# Mutating a minibinder against a redoxin domain

The target is a redoxin domain-containing protein from Bdellovibrionota.

Target sequence: MPRMLVILFLLGAIASCNSAPEITINKESTTPGTHLFAGDKRVELYKGSVAIGDNLNDLLEQKMGQRPIKEITVVNIVPSIDTKVCEAQTHLLGESKKLKSSIAKITISRDLPMAQSRFAREAKLENITYLSDYKTGDFGKSTGLMMKGSELLARGVIVTDAKGIIKYIQIVTNVYHLPDMDRAFNFANKLKK

Starting binder: MPFSSEEDRRLMRELKRRLKAGRGKEDPEPVLLRVLAENGISEDDFYDFQRRNGFLRHFLRYA

Structure prediction before any mutation:
Amino acid sequence: MPRMLVILFLLGAIASCNSAPEITINKESTTPGTHLFAGDKRVELYKGSVAIGDNLNDLLEQKMGQRPIKEITVVNIVPSIDTKVCEAQTHLLGESKKLKSSIAKITISRDLPMAQSRFAREAKLENITYLSDYKTGDFGKSTGLMMKGSELLARGVIVTDAKGIIKYIQIVTNVYHLPDMDRAFNFANKLKK
Amino acid sequence: MPFSSEEDRRLMRELKRRLKAGRGKEDPEPVLLRVLAENGISEDDFYDFQRRNGFLRHFLRYA
């Protein structure tokens, strides 16, 4: 019995890697408006700020003409919906069995709206609201979430209350890492309306 | 249907030219759609082109 349990545990640990290349889960956060990394390369963010206590609805309305938040909401920030890490992050949000059904789901990027719509249909993730900062980049610049050079948004996860007040924010320190989505989901589930 | 690398370079140059010419005058997405239509490029082919060439960052710079 003990030897069989040890063997099963070792085989289970190997199998739990899911055979796919594992995307690192980032446990840290950078400060908007400072910098992050793409692998080993330092990447500057546009000056700006966004933090716990800010009203994300107000920022979205001012910069993108959208006031989408009416429920406790988990908001993905992604560089480009069509990349491996962004796809994984978006599937984690849209397919979460952990999130209460009352929690709304938003993904914000600078993708063309036609690309967001095609992705949503093909991935069967139409239960997410997709917003794009493609026209001006004013949302990404004012919040300090946009990467200089590529002009794409950083990667992160935000949780808001039903009024759109940011209660949780993580912006990954390496853009090739996933945010800690489980921690964000647990946080969102515990919020009171 | 995959493009050759020469076809990719030609489309990239045309898109950059047209987006720059329209900057500040019209919304960039309609400009893009017109170029695709003029060149008989399907949504699927453009999608593949965009992914393999990193076109989004170019679009965001020139739009």
């Amino acid at each position: 019995m003990p030897r069989m349990l040890v063997i099963l545990f070792l085989l289970g640990a190997i199998a739990s890697c899911n055979s796919a290349p594992e995307i690192t889960i980032n446990k840290e956060s950078t400060t908007p408006g400072t910098h992050l990394f793409a692998g080993d390369k330092r990447v500057e963010l546009y000056k700006g700020s966004v933090a716990i206590g800010d009203n994300l609805n107000d920022l979205l309305e001012q910069k993108m003409g959208q006031r989408p938040i009416k429920e406790i909401t988990v908001v993905n920030i992604v560089p480009s919906i069509d990349t491996k890490v962004c796809e994984a992050q978006t599937h984690l949000l849209g397919e979460s069995k952990k999130l209460k059904s009352s929690i709304a789901k938003i993904t914000i990027s600078r993708d063309l709206p036609m690309a967001q719509s095609r992705f949503a249909r093909e991935a069967k993730l139409e239960n997410i609201t997709y917003l794009s900062d493609y026209k001006t980049g004013d949302f990404g610049k004012s919040t300090g979430l946009m990467m200089k050079g590529s002009e794409l948004l950083a990667r992160g996860v935000i949780v808001t209350d039903a009024k759109g007040i940011i209660k949780y924010i993580q912006i990954v320190t390496n853009v090739y890492h996933l945010p800690d989505m489980d921690r964000a989901f647990n946080f969102a589930n515990k919020l009171k309306k | 249907m995959p493009f050759s690398s020469e076809e990719d370079r030609r489309l990239m140059r045309e898109l950059k030219r047209r987006l720059k010419a329209g900057r500040g005058k019209e919304d960039p997405e309609p400009v893009l759609l017109r170029v695709l239509a003029e060149n008989g490029i399907s949504e699927d082919d453009f999608y593949d082109f965009q992914r393999r060439n990193g076109f989004l960052r170019h679009f965001l710079r020139y739009a």

All structures and binding effects described here are predicted by computer, and none is a laboratory measurement.

Candidate 1. What does R57Y do to the starting binder, our first template? R57, in the binder's fourth helix, rests against target S150. Result: predicted binding is about the same, and the template stays. Tyrosine also rests on S150, which suggests that this contact does not depend on a positive charge.

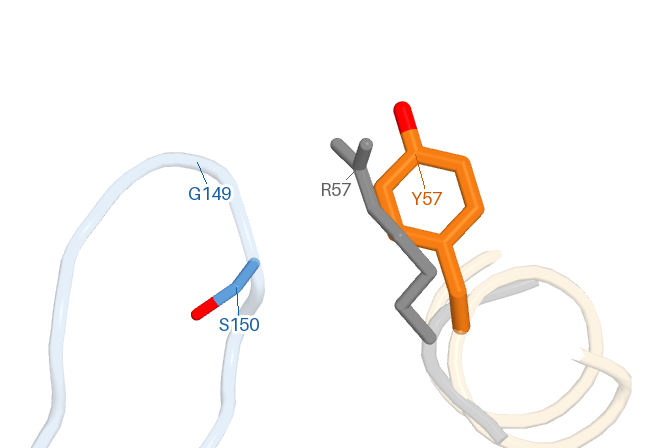
R57Y near target G149 and S150, with the old side chain in gray, the new one in orange and target residues in blue. These views use one predicted model apiece and draw its polar contacts as dashes; some don't hold up in repeat predictions, and the text doesn't count them.

Candidate 2. What happens when P30E, H58Y and L60P come together? Binder P30 and H58 make no lasting target contact, while L60, in helix 4, lies against target R110, Y134 and E151. Result: predicted affinity is much higher, and this becomes the template. P60 keeps R110 and E151 and trades Y134 for L152, while E30 and Y58 stay off the target. Binder E29 and L32 now pack against target M114. A compact residue at 60 may let the binder settle differently, but this candidate cannot separate the three mutations.

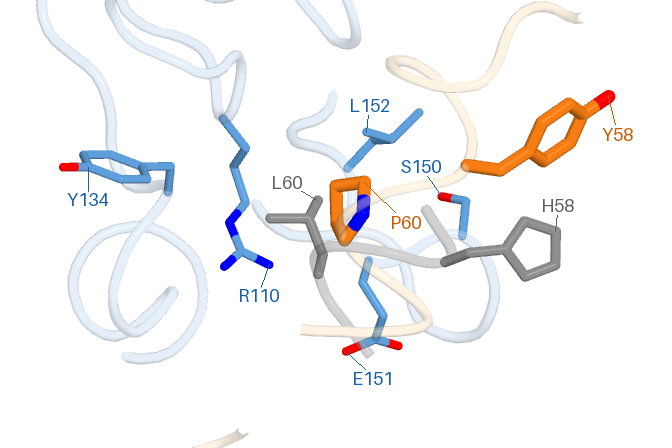
L60P and H58Y, with target R110, Y134, S150, E151 and L152.

Candidate 3. How does R61I fare? In the template, R61 of helix 4 leans on target S150. Result: the binder is predicted to bind far more weakly, so R61 stays. Isoleucine finds no stable contact and the binder shifts, losing the hydrogen bond from its Q50 to target D82. A short, branched hydrocarbon is probably a poor substitute for a long polar side chain beside this loop.

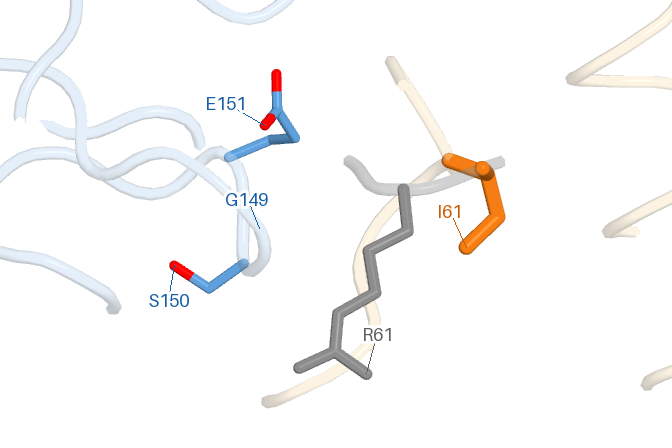
R61I beside target G149, S150 and E151.

Candidate 4. What about Y47W, in helix 3? Y47 packs against target M114 and R118 and hydrogen-bonds to the backbone of A115. Result: this is a better predicted binder and takes over as the template. Tryptophan lies across all three residues of that target helix. Its broader ring seems to make up for both the lost hydrogen bond and the loss of salt bridges from binder E43 and D44 to R118.

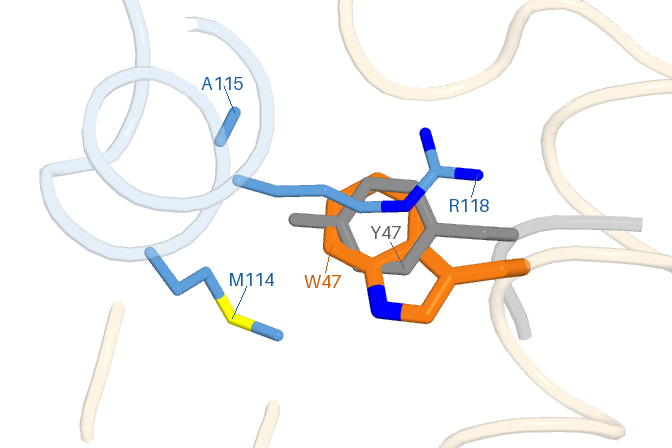
Y47W with target M114, A115 and R118.

Candidate 5. What is the effect of D27F? D27, in the loop before helix 2, forms a salt bridge with target K135 and both touches and hydrogen-bonds to Y134. Result: the candidate is much less likely to bind, by the model, and is set aside. No reliable bound structure emerges. Phenylalanine can supply neither the charge pairing nor the hydrogen bond, which probably explains the drop.

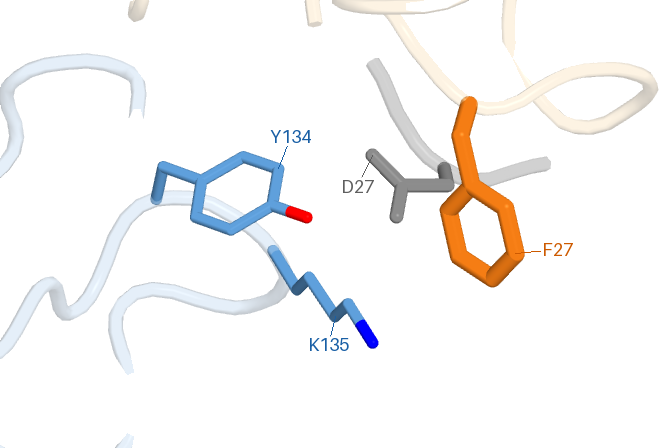
D27F next to target Y134 and K135.

Candidate 6. What if P60L restores the starting leucine? P60 sits against target R110, E151 and L152. Result: predicted binding is far weaker, and the template keeps proline. Leucine touches R110 and Y134, the binder moves, and its P28 and L32 leave target K135 and M114. The longer side chain may be too much for this spot. This reversal also suggests that L60P contributed to candidate 2's gain.

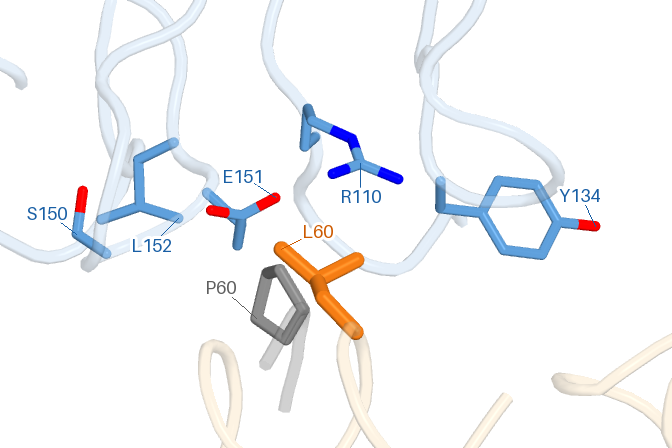
P60L among target R110, Y134, S150, E151 and L152.

Candidate 7. What does reversing a charge with E29R do? E29, in helix 2, lies against target P113 and M114 and hydrogen-bonds to the M114 backbone. Result: predicted affinity is much lower, so E29 remains. The model cannot place this binder with confidence. Glutamate can accept a hydrogen bond from a backbone NH near the start of a helix, a role arginine's side chain is unlikely to fill.

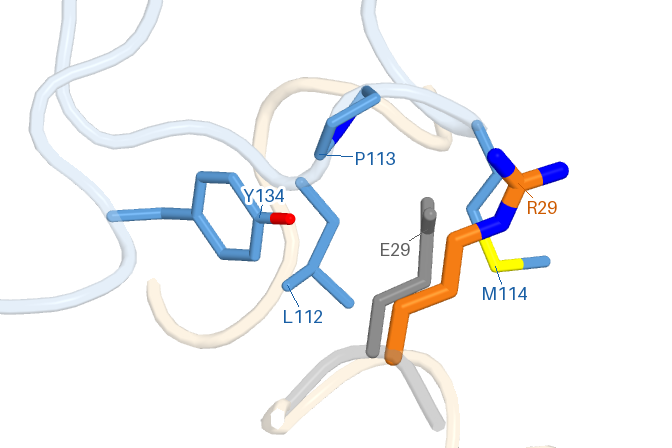
E29R overlaid on the template's pose, with target L112, P113, M114 and Y134.

Candidate 8. How do E29V, S42D and P60V behave as a set? Binder E29 holds target P113 and M114, loop residue S42 has no regular contact, and P60 meets target R110, E151 and L152. Result: the combination is a far poorer predicted binder and is dropped. Its placement is too uncertain to read contacts from. Losing E29's hydrogen bond is a plausible cause, though any of the three mutations could contribute.

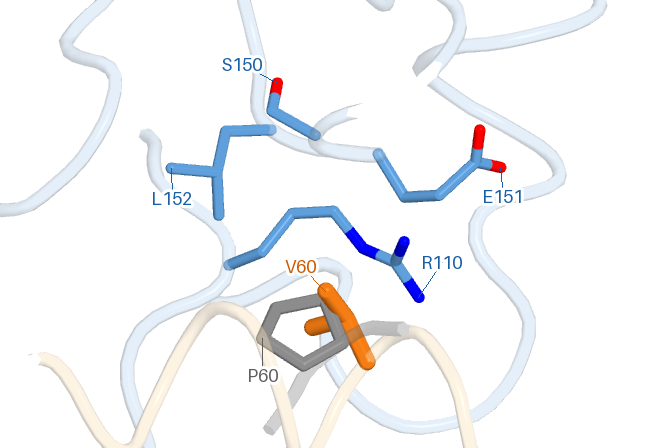
P60V with target R110, S150, E151 and L152.

Candidate 9. What comes of combining D27T, P28K and L56F? Binder D27 and P28 both engage target Y134 and K135, while L56 in helix 4 touches target L112. Result: this candidate is predicted to bind much more weakly, and the template is unchanged. Again there is no dependable pose. Removing an acid and adding a lysine beside K135 could turn attraction into repulsion, but the effect of the bulkier F56 cannot be separated out.

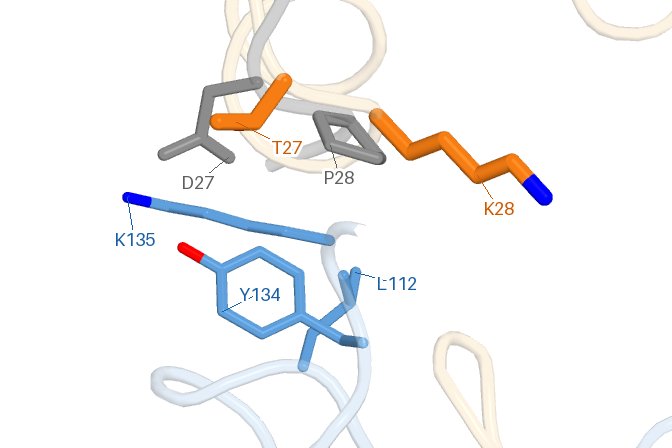
P28K and D27T overlaid on the template's pose, with target L112, Y134 and K135.

Candidate 10. What does P60V do alone? The proline it replaces contacts target R110, E151 and L152. Result: the binder is predicted to bind more tightly, and V60 joins the template. Valine keeps R110 and E151 but not L152, so the contacts do not explain the gain. It may stay compact enough for the site while restoring a backbone NH that proline denies the helix. Candidate 8's decline now points toward E29V, S42D or both.

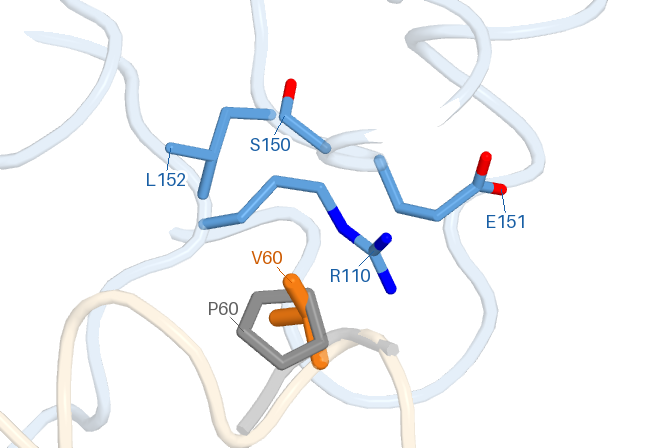
P60V alone, near target R110, S150, E151 and L152.

Candidate 11. How does the binder respond to L33Y? L33, in helix 2, is one of several side chains around target M114. Result: predicted binding is much weaker, so leucine stays. Tyrosine still touches M114, and the contacts offer no clear cause. Its larger, rigid ring may crowd the neighboring binder residues.

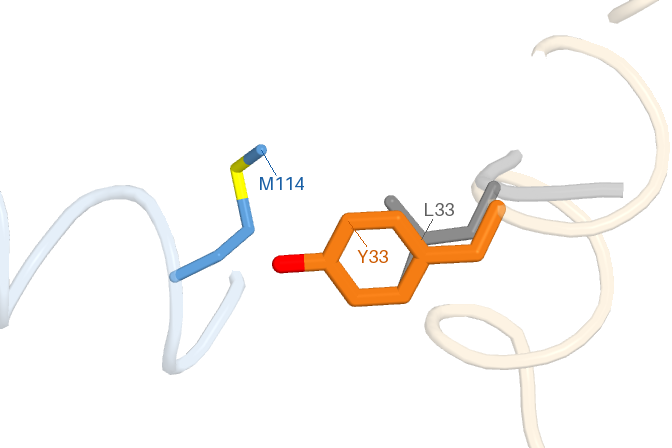
L33Y beside target M114.

Candidate 12. What happens if W47Y brings back tyrosine? W47 covers target M114, A115 and R118. Result: the candidate is far less likely to bind, by the model, and W47 is retained. Tyrosine keeps R118 but meets D82 in place of M114 and A115, and binder L32 slips from M114 to L112. As in candidate 4, the larger ring appears to suit this helix better.

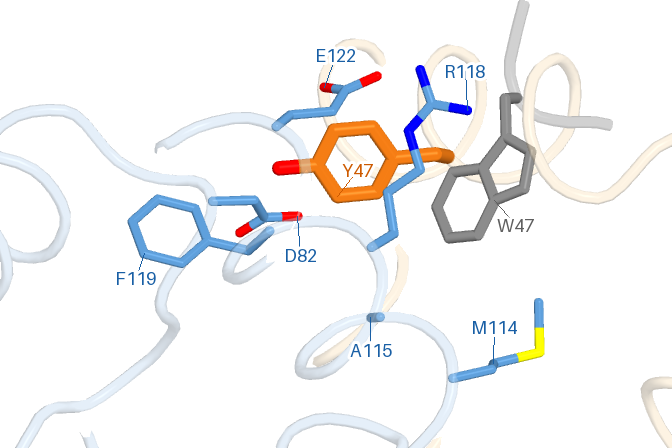
W47Y with target D82, M114, A115, R118, F119 and E122.

Candidate 13. What follows from Q50L? Q50, in helix 3, hydrogen-bonds to target D82. Result: predicted affinity is far lower, and the mutation is not kept. Leucine makes no persistent target contact, and binder F46 and L56 lose their hold on target M114 and L112. Glutamine's amide can donate a hydrogen bond to aspartate, whereas leucine cannot, so that link may help position the helix.

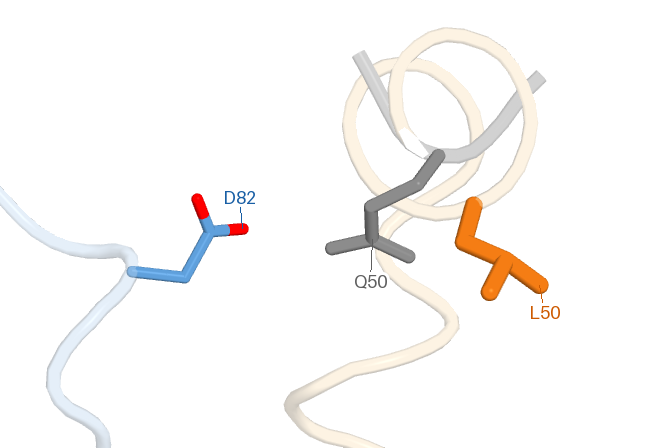
Q50L near target D82.

Candidate 14. How does P28S compare? P28, at the start of helix 2, nestles against target Y134 and K135. Result: this is a much poorer predicted binder, so the template stands. Serine only grazes L112 and Y134, and binder L32 comes off target M114. Proline probably provides both a snug nonpolar surface and a fixed backbone turn.

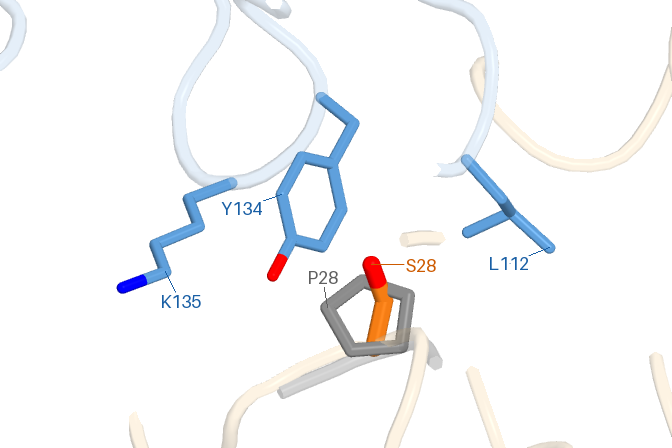
P28S with target L112, Y134 and K135.

Candidate 15. What do P28S, E29R and L56N do together? Binder P28 touches target Y134 and K135, E29 holds P113 and M114, and L56 rests on L112. Result: predicted binding is far weaker, and none is carried forward. S28 has no stable contact, R29 moves to L112 and Y134, and N56 hydrogen-bonds to target D111. Binder L32 and W47 both lose M114. P28S and E29R each lowered predicted affinity alone, so this says little about L56N.

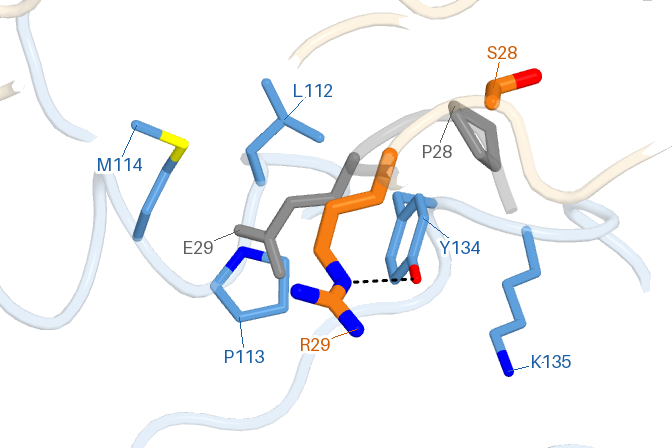
E29R and P28S, with target L112, P113, M114, Y134 and K135.

Candidate 16. What about a larger nonpolar residue, with P28I? The template's proline lies against target Y134 and K135. Result: the binder is predicted to bind much more weakly, and P28 stays. Isoleucine touches L112 and Y134 but misses K135, and binder L32 again loses target M114. Since polar and nonpolar replacements both fall short, proline's particular shape and rigidity are likely what matters.

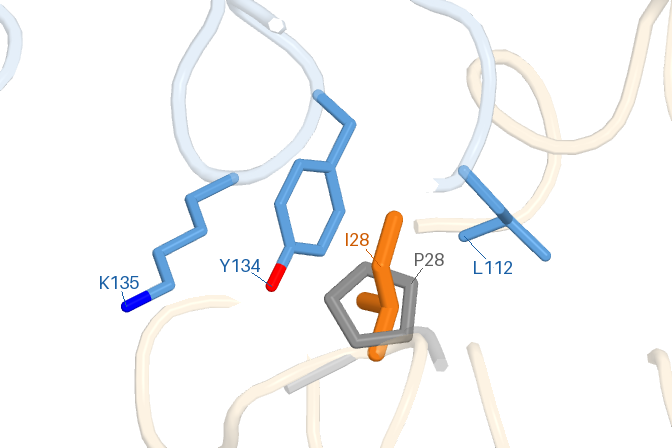
P28I near target L112, Y134 and K135.

The best design is candidate 10, which carries P30E, Y47W, H58Y and L60V. It is a far better predicted binder than the starting design, and its interface is modelled with confidence.

Final binder: MPFSSEEDRRLMRELKRRLKAGRGKEDPEEVLLRVLAENGISEDDFWDFQRRNGFLRYFVRYA

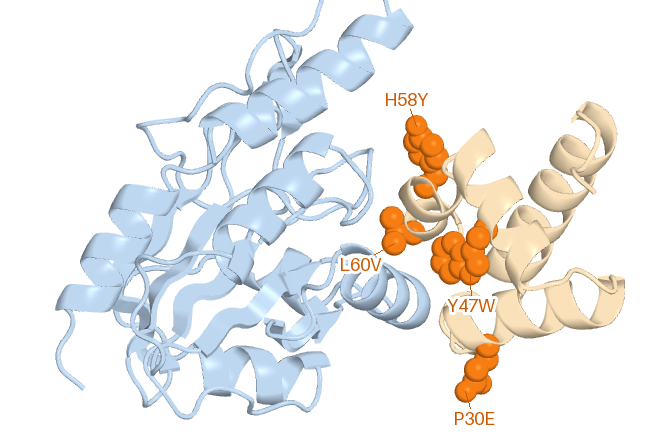
The final complex, with the target in pale blue, the binder in pale orange and side chains that differ from the start as orange spheres.

So what does this target want? The predictions favor a nonpolar cluster around target M114, formed by binder L32, L33, F46 and W47, with tryptophan preferred over tyrosine at 47. They also favor three polar anchors on the binder: an acid at 27 for target Y134 and K135, glutamate at 29 for the M114 backbone, and glutamine at 50 for target D82. Proline is the preferred residue at 28, against Y134 and K135.

In helix 4, the predictions favor a compact side chain at 60 against target R110 and E151, with valine ahead of proline and proline well ahead of leucine. Binder L56 and F59 cover target L112, though neither was mutated alone. Position 57 tolerated tyrosine in the starting design. Arginine was preferred to isoleucine at 61, even though it has no lasting contact in the final model.

The predictions argue against making the polar anchors hydrophobic, reversing the charge at 29, replacing P28, or enlarging L33 to tyrosine.